The target is a DNA-binding Xre family transcriptional regulator from Actinomycetes.

Target sequence: MVELDYVWHLREIMAERGMFSTAELRPLLAARGVDLSPSQVYRLVVDKPERLSLRTLMALLDILGCAMHDLIEPLPARTVGE

Starting binder sequence: SKERERVKRKIEEAEQMFKELVELRKEPGVPRKRLSKLFQDGLIVTHNFEQFLKNPGGREYLKKGNKLLEESEKEFEKLKKENEERKAAQ

Modelled complex:
Amino acid sequence: MVELDYVWHLREIMAERGMFSTAELRPLLAARGVDLSPSQVYRLVVDKPERLSLRTLMALLDILGCAMHDLIEPLPARTVGE
Amino acid sequence: SKERERVKRKIEEAEQMFKELVELRKEPGVPRKRLSKLFQDGLIVTHNFEQFLKNPGGREYLKKGNKLLEESEKEFEKLKKENEERKAAQ
Repeated sequence: MVELDYVWHLREIMAERGMFSTAELRPLLAARGVDLSPSQVYRLVVDKPERLSLRTLMALLDILGCAMHDLIEPLPARTVGE
Repeated sequence: SKERERVKRKIEEAEQMFKELVELRKEPGVPRKRLSKLFQDGLIVTHNFEQFLKNPGGREYLKKGNKLLEESEKEFEKLKKENEERKAAQ
């Protein structure tokens, strides 16, 4: 079985942009039509999302001024023993 | 209150650590997973302190924020020391 994984860089990019609080992200997402609860925004930043809508992805790229590969870094596939 | 002002200063400490982390991230050879963990932990710290300031009866937020900030500062100092040692050995 092959395992696929990725690195989620949102936290690092936010810090590079002077955003040091998850609360700062919520109004920026709302301005772009993405209404997430405070808990959802917290998990989006602090955790690594298993699912992400394309609307949210596009909003994040616009907010951060970055390319998709800056935010989501695919990792080399790993073979897991069966 | 004195406790409220102390928490605000700890948020400033976390923000200063973030700024230093951004600079450290620019250097080659610094372990990416450890940097990522520090960014994650810093956001957890600021979140918990902000939650405490909004609801001072939430002592759990203060306790968690304090513990994680202390742990994060220790890990950050270790990472910086290892980085300086690596550079000196080059």

All structures and outcomes here are computed predictions, and none has been tested in an experiment.

## Design 1: S36Q

S36, on the binder's second helix, hydrogen-bonded to the target's R11 and E12. Under the S36Q variant, interaction with the target was predicted to be strongly favoured, and this design became the incumbent.

Q36 only grazed the target's V7, R11 and E12, but the binder's R25 gained a salt bridge to E12. The benefit may have come from that new charge pairing, or from glutamine suiting a helix better than serine does.

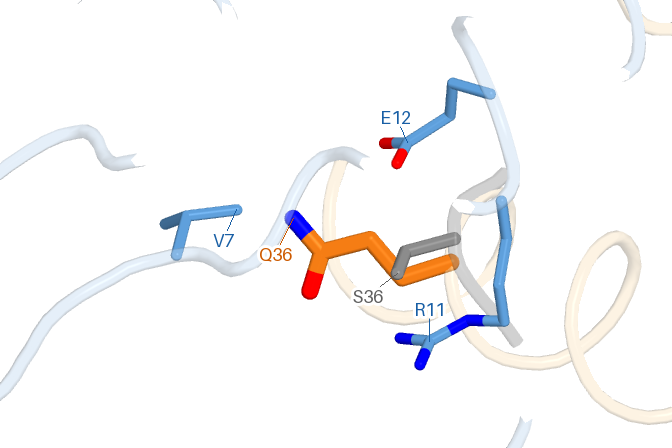
S36Q beside the target's V7, R11 and E12, with the old side chain in gray, the new one in orange and target residues in blue. In every panel, a dashed line is a polar contact in that particular model; the description keeps to bonds found in a majority of the models.

## Design 2: K8L

K8, on the binder's first helix, had no steady contact with the target. Benchmarked against the incumbent, K8L ranked far lower for predicted binding and was dropped. Leucine made no steady contact either, so the contacts did not explain the loss.

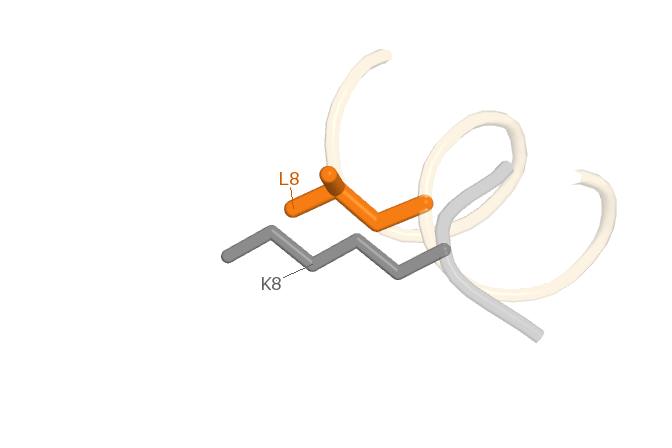
K8L, with no target residue close enough to be drawn.

## Design 3: V22R, R32H and Q40N

The binder's V22 rested against the target's A15 and E16, and its R32 formed a salt bridge with E73. Its Q40 leaned on the target's R11 and hydrogen-bonded to the backbone of V46. In terms of predicted binding, the trio was a large step backward.

The model could not place this binder reliably. Arginine is much bulkier than valine, histidine is usually uncharged, and asparagine has less reach than glutamine, so any of the changes could have been responsible.

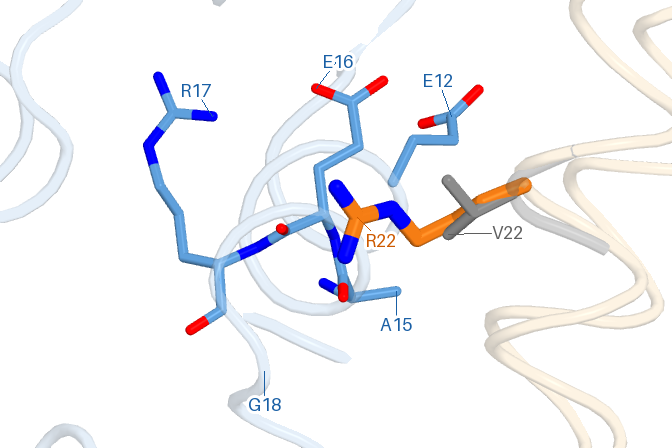
V22R laid onto the earlier design's pose, near the target's E12, A15, E16 and R17.

## Design 4: E15D, V22W and E50A

The binder's E15 lay against the target's F20, V22 against its A15 and E16, and E50 hydrogen-bonded to its S21. The prediction flagged this combination as probably far looser than the incumbent.

No convincing binding arrangement emerged. Tryptophan may have crowded the target's helix, while aspartate shortened one side chain and alanine removed a hydrogen-bonding group. These effects could not be separated.

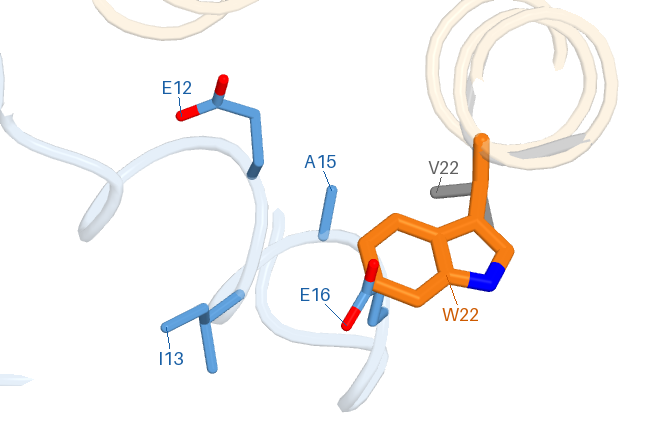
V22W laid onto the earlier design's pose, near the target's E12, I13, A15 and E16.

## Design 5: R25V, F39N and L43A

The binder's R25 formed salt bridges with the target's E12 and E16, and F39 covered its E12 and A15. L43 nestled among the target's R11, F20, S21 and T22. The predicted effect of the three changes was much weaker binding.

The binder's position became uncertain. Losing a positive charge and two large hydrophobic side chains together plausibly left too little to hold it.

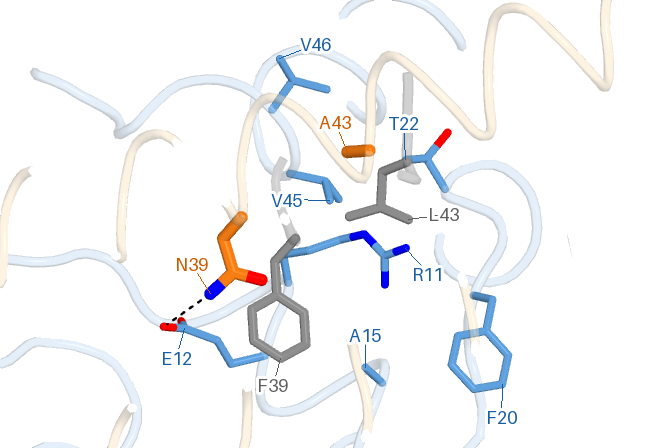
L43A and F39N, with target residues including R11, E12, A15, F20 and T22.

## Design 6: L43R

This design changed only the binder's L43, the second-helix residue touching the target's R11, F20, S21 and T22. The model estimated that L43R sharply diminished binding.

It found no dependable placement for the variant. Arginine would bring a positive charge next to the target's own R11, into a spot that seemed to prefer a nonpolar occupant.

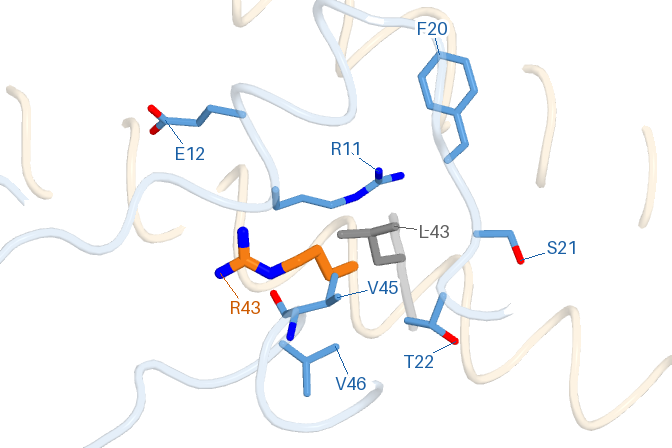
L43R, with target residues including R11, F20, S21 and T22.

## Design 7: L43A

The same binder leucine, set among the target's R11, F20, S21 and T22, became alanine. With L43A, the interaction was predicted to be strongly disfavoured.

A43 reached only R11. The binder's F18 picked up a contact with that target arginine, while Q40 lost its own. Alanine was probably too small to fill the space, which suggested that size mattered here as well as hydrophobicity.

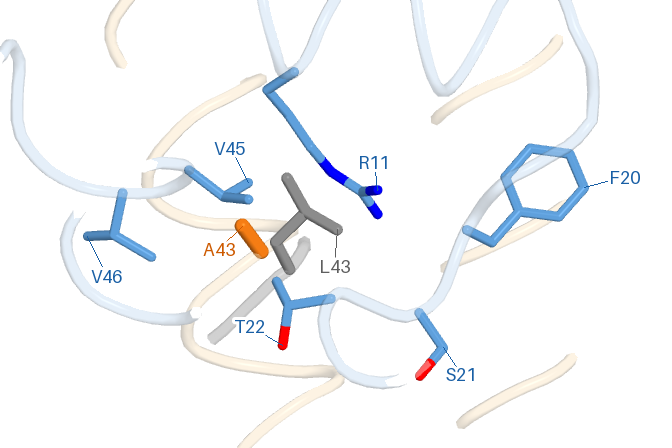
L43A, with the target's R11, F20, S21, T22, V45 and V46.

## Design 8: Q40L

The binder's Q40 touched the target's R11 and hydrogen-bonded to the backbone of its V46. Against the incumbent, Q40L ranked lower for predicted binding.

L40 sat against both target residues, but leucine's side chain cannot make hydrogen bonds, and the binder's I44 also lost contact with V46. Nonpolar packing apparently did not repay those losses.

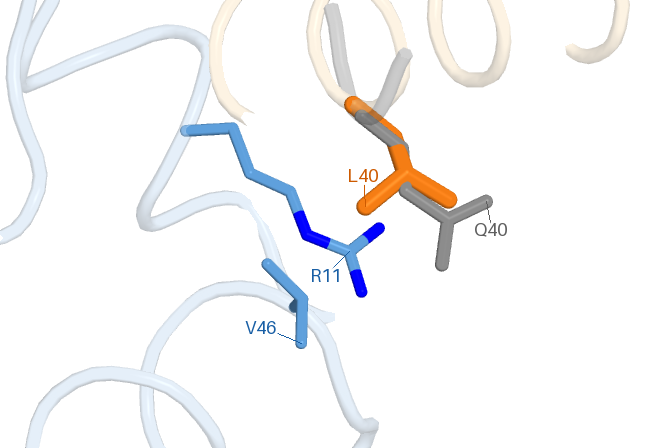
Q40L beside the target's R11 and V46.

## Design 9: F39R

F39, on the binder's second helix, lay over the target's E12 and A15. For modelled binding, F39R was a major setback.

The complex could not be predicted with confidence. Arginine might in principle have paired with E12, but this stretch of target helix seemed to prefer a flat, nonpolar ring.

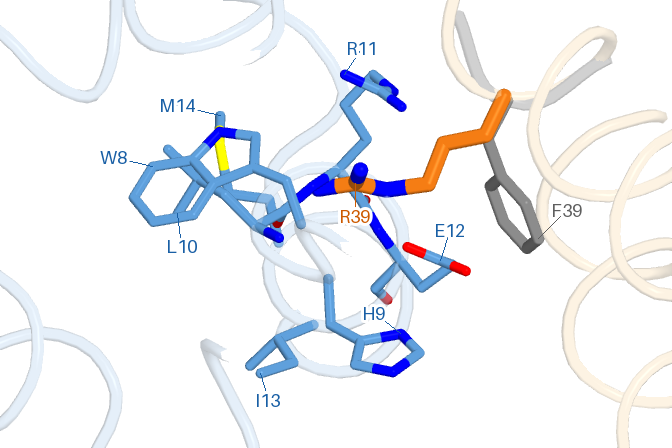
F39R laid onto the earlier design's pose, with target residues including R11, E12 and M14.

## Design 10: V22I

V22, on the binder's first helix, touched the target's A15 and E16. The prediction flagged V22I as probably binding far more loosely than the incumbent.

Isoleucine adds just one methylene group, yet the binder no longer docked convincingly. A tight fit against the target's helix would explain this, and would also agree with the earlier combinations that put arginine or tryptophan here.

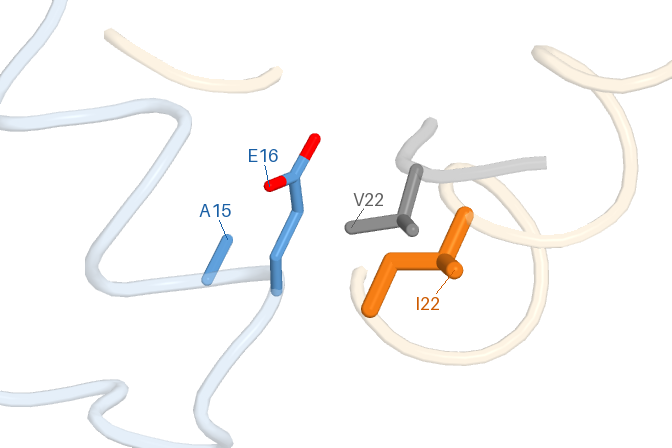
V22I beside the target's A15 and E16.

## Design 11: Q36V

The binder's Q36, carried from design 1, brushed the target's V7, R11 and E12. Q36V was predicted to weaken binding greatly, so the incumbent stayed.

The model could not settle on a binding position. Valine is branched close to the backbone, less suited to helices than glutamine and unable to hydrogen-bond through its side chain, all possible drawbacks beside two charged target residues.

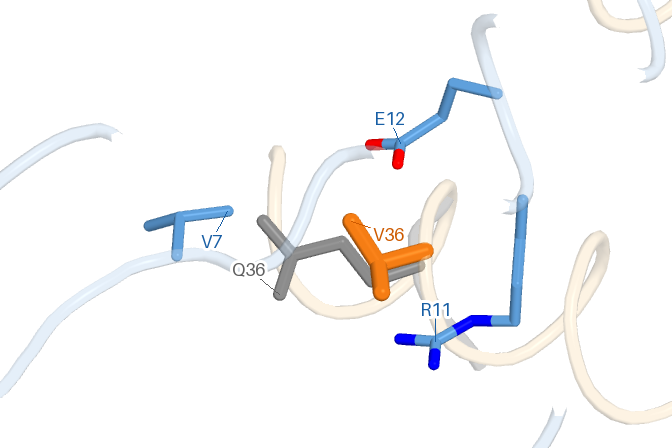
Q36V laid onto the earlier design's pose, near the target's V7, R11 and E12.

## Design 12: R6E, K19R and D41N

The binder's K19 rested on the target's F20, while its R6 and D41 had no steady target contacts. The model estimated that these changes together boosted binding, and all three passed into the new incumbent.

R19 still rested on F20, and neither E6 nor N41 engaged the target. The contacts offered no explanation, and no single change could be credited.

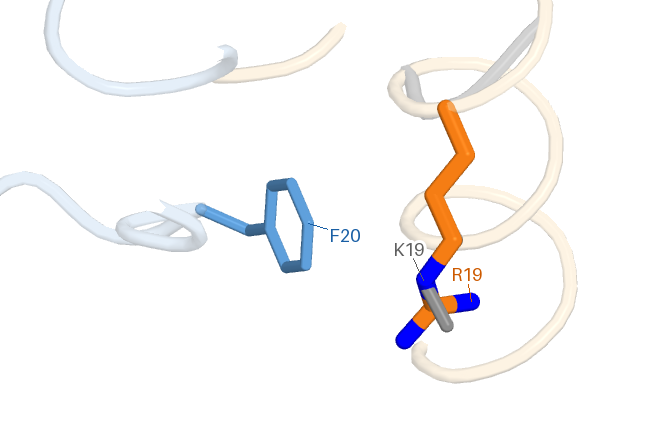
K19R beside the target's F20.

## Design 13: L43F

The binder's L43 still sat among the target's R11, F20, S21 and T22. Under L43F, the interaction was predicted to be strongly favoured, and the design took over as incumbent.

F43 kept those neighbours and also reached the target's M14, M19 and V45. The ring appeared to fill a hydrophobic pocket that leucine had only partly occupied. That reading fitted the other variants too: alanine offered too little bulk, and arginine offered bulk with a charge.

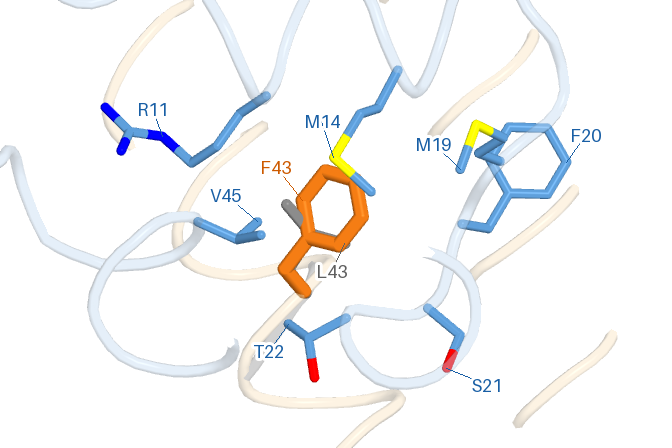
L43F among the target's R11, M14, M19, F20, S21, T22 and V45.

## Design 14: E50N

E50, on the binder's second helix, hydrogen-bonded to the target's S21. Benchmarked against the incumbent, E50N ranked about equally for predicted binding and was not adopted.

The shorter asparagine only skimmed S21, suggesting that this hydrogen bond contributed little, at least with F43 in place.

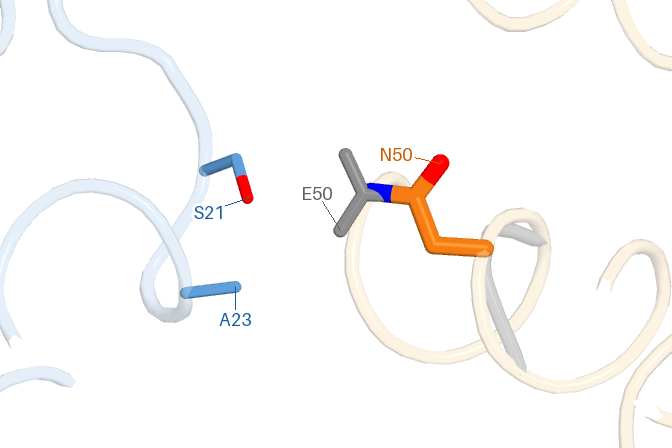
E50N near the target's S21 and A23.

## Design 15: R19K

The binder's R19, which lay on the target's F20, reverted to lysine. In terms of predicted binding, R19K was neither a clear gain nor a clear loss, and the incumbent kept arginine.

K19 touched F20 as well, so either long, positively charged side chain seemed adequate. This hinted that design 12 owed its gain to its other changes, although F43 had arrived in between.

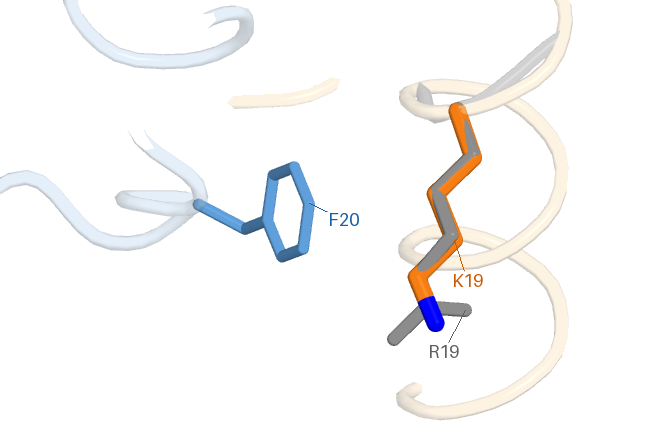
R19K beside the target's F20.

## Design 16: F18T

F18, on the binder's first helix, contacted the target's A15 and F20. F18T was flagged as probably indistinguishable from the incumbent in predicted binding and was not kept.

T18 touched only F20. The binder's T46 lost its hydrogen bond to the backbone of F20 and gained contact with the target's S21. The ring at position 18 seemed dispensable, perhaps because F43 already anchored this region.

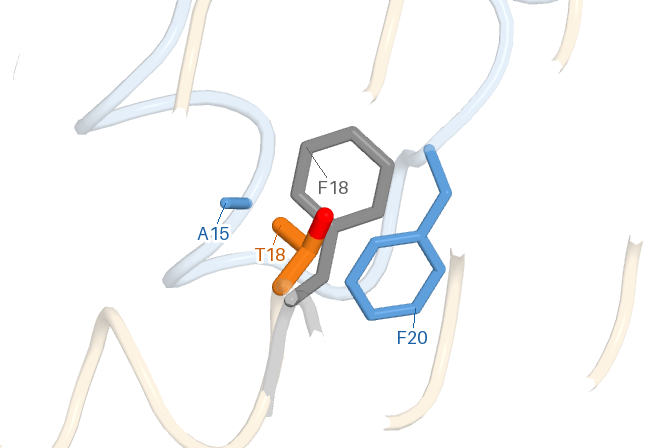
F18T near the target's A15 and F20.

## What the predictions favor

The best overall was design 13, carrying R6E, K19R, S36Q, D41N and L43F. It was predicted to bind far better than the starting binder, with a confidently modelled interface.

Final sequence: SKEREEVKRKIEEAEQMFRELVELRKEPGVPRKRLQKLFQNGFIVTHNFEQFLKNPGGREYLKKGNKLLEESEKEFEKLKKENEERKAAQ

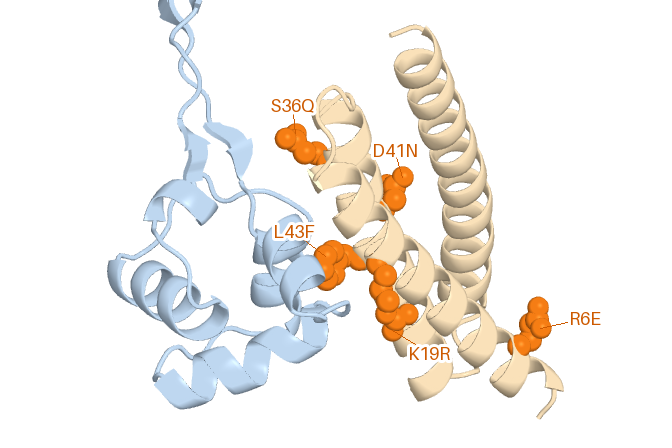
The final complex, with the target in pale blue, the binder in pale orange and side chains that differ from the start as orange spheres.

Above all, the predictions favored a large hydrophobic side chain at binder position 43, with phenylalanine reaching the target's M14, M19, F20 and V45. Around it, they favored phenylalanine at 39 over the target's E12 and A15, a compact valine at 22 against its A15 and E16, and glutamine at 40 to hydrogen-bond to its V46 backbone. Glutamine was also preferred at 36, despite making little direct contact.

The binder's R25 and R32 formed salt bridges with the target's E16 and E73 in the final model, though neither was tested alone. Binder positions 18, 19 and 50 each tolerated a substitution once F43 was present.

The changes to avoid, by these predictions, were arginine at 39 or 43, alanine at 43, extra bulk at 22, valine at 36 and leucine at 40. Leucine at 8 was costly too, even though it made no steady contact with the target.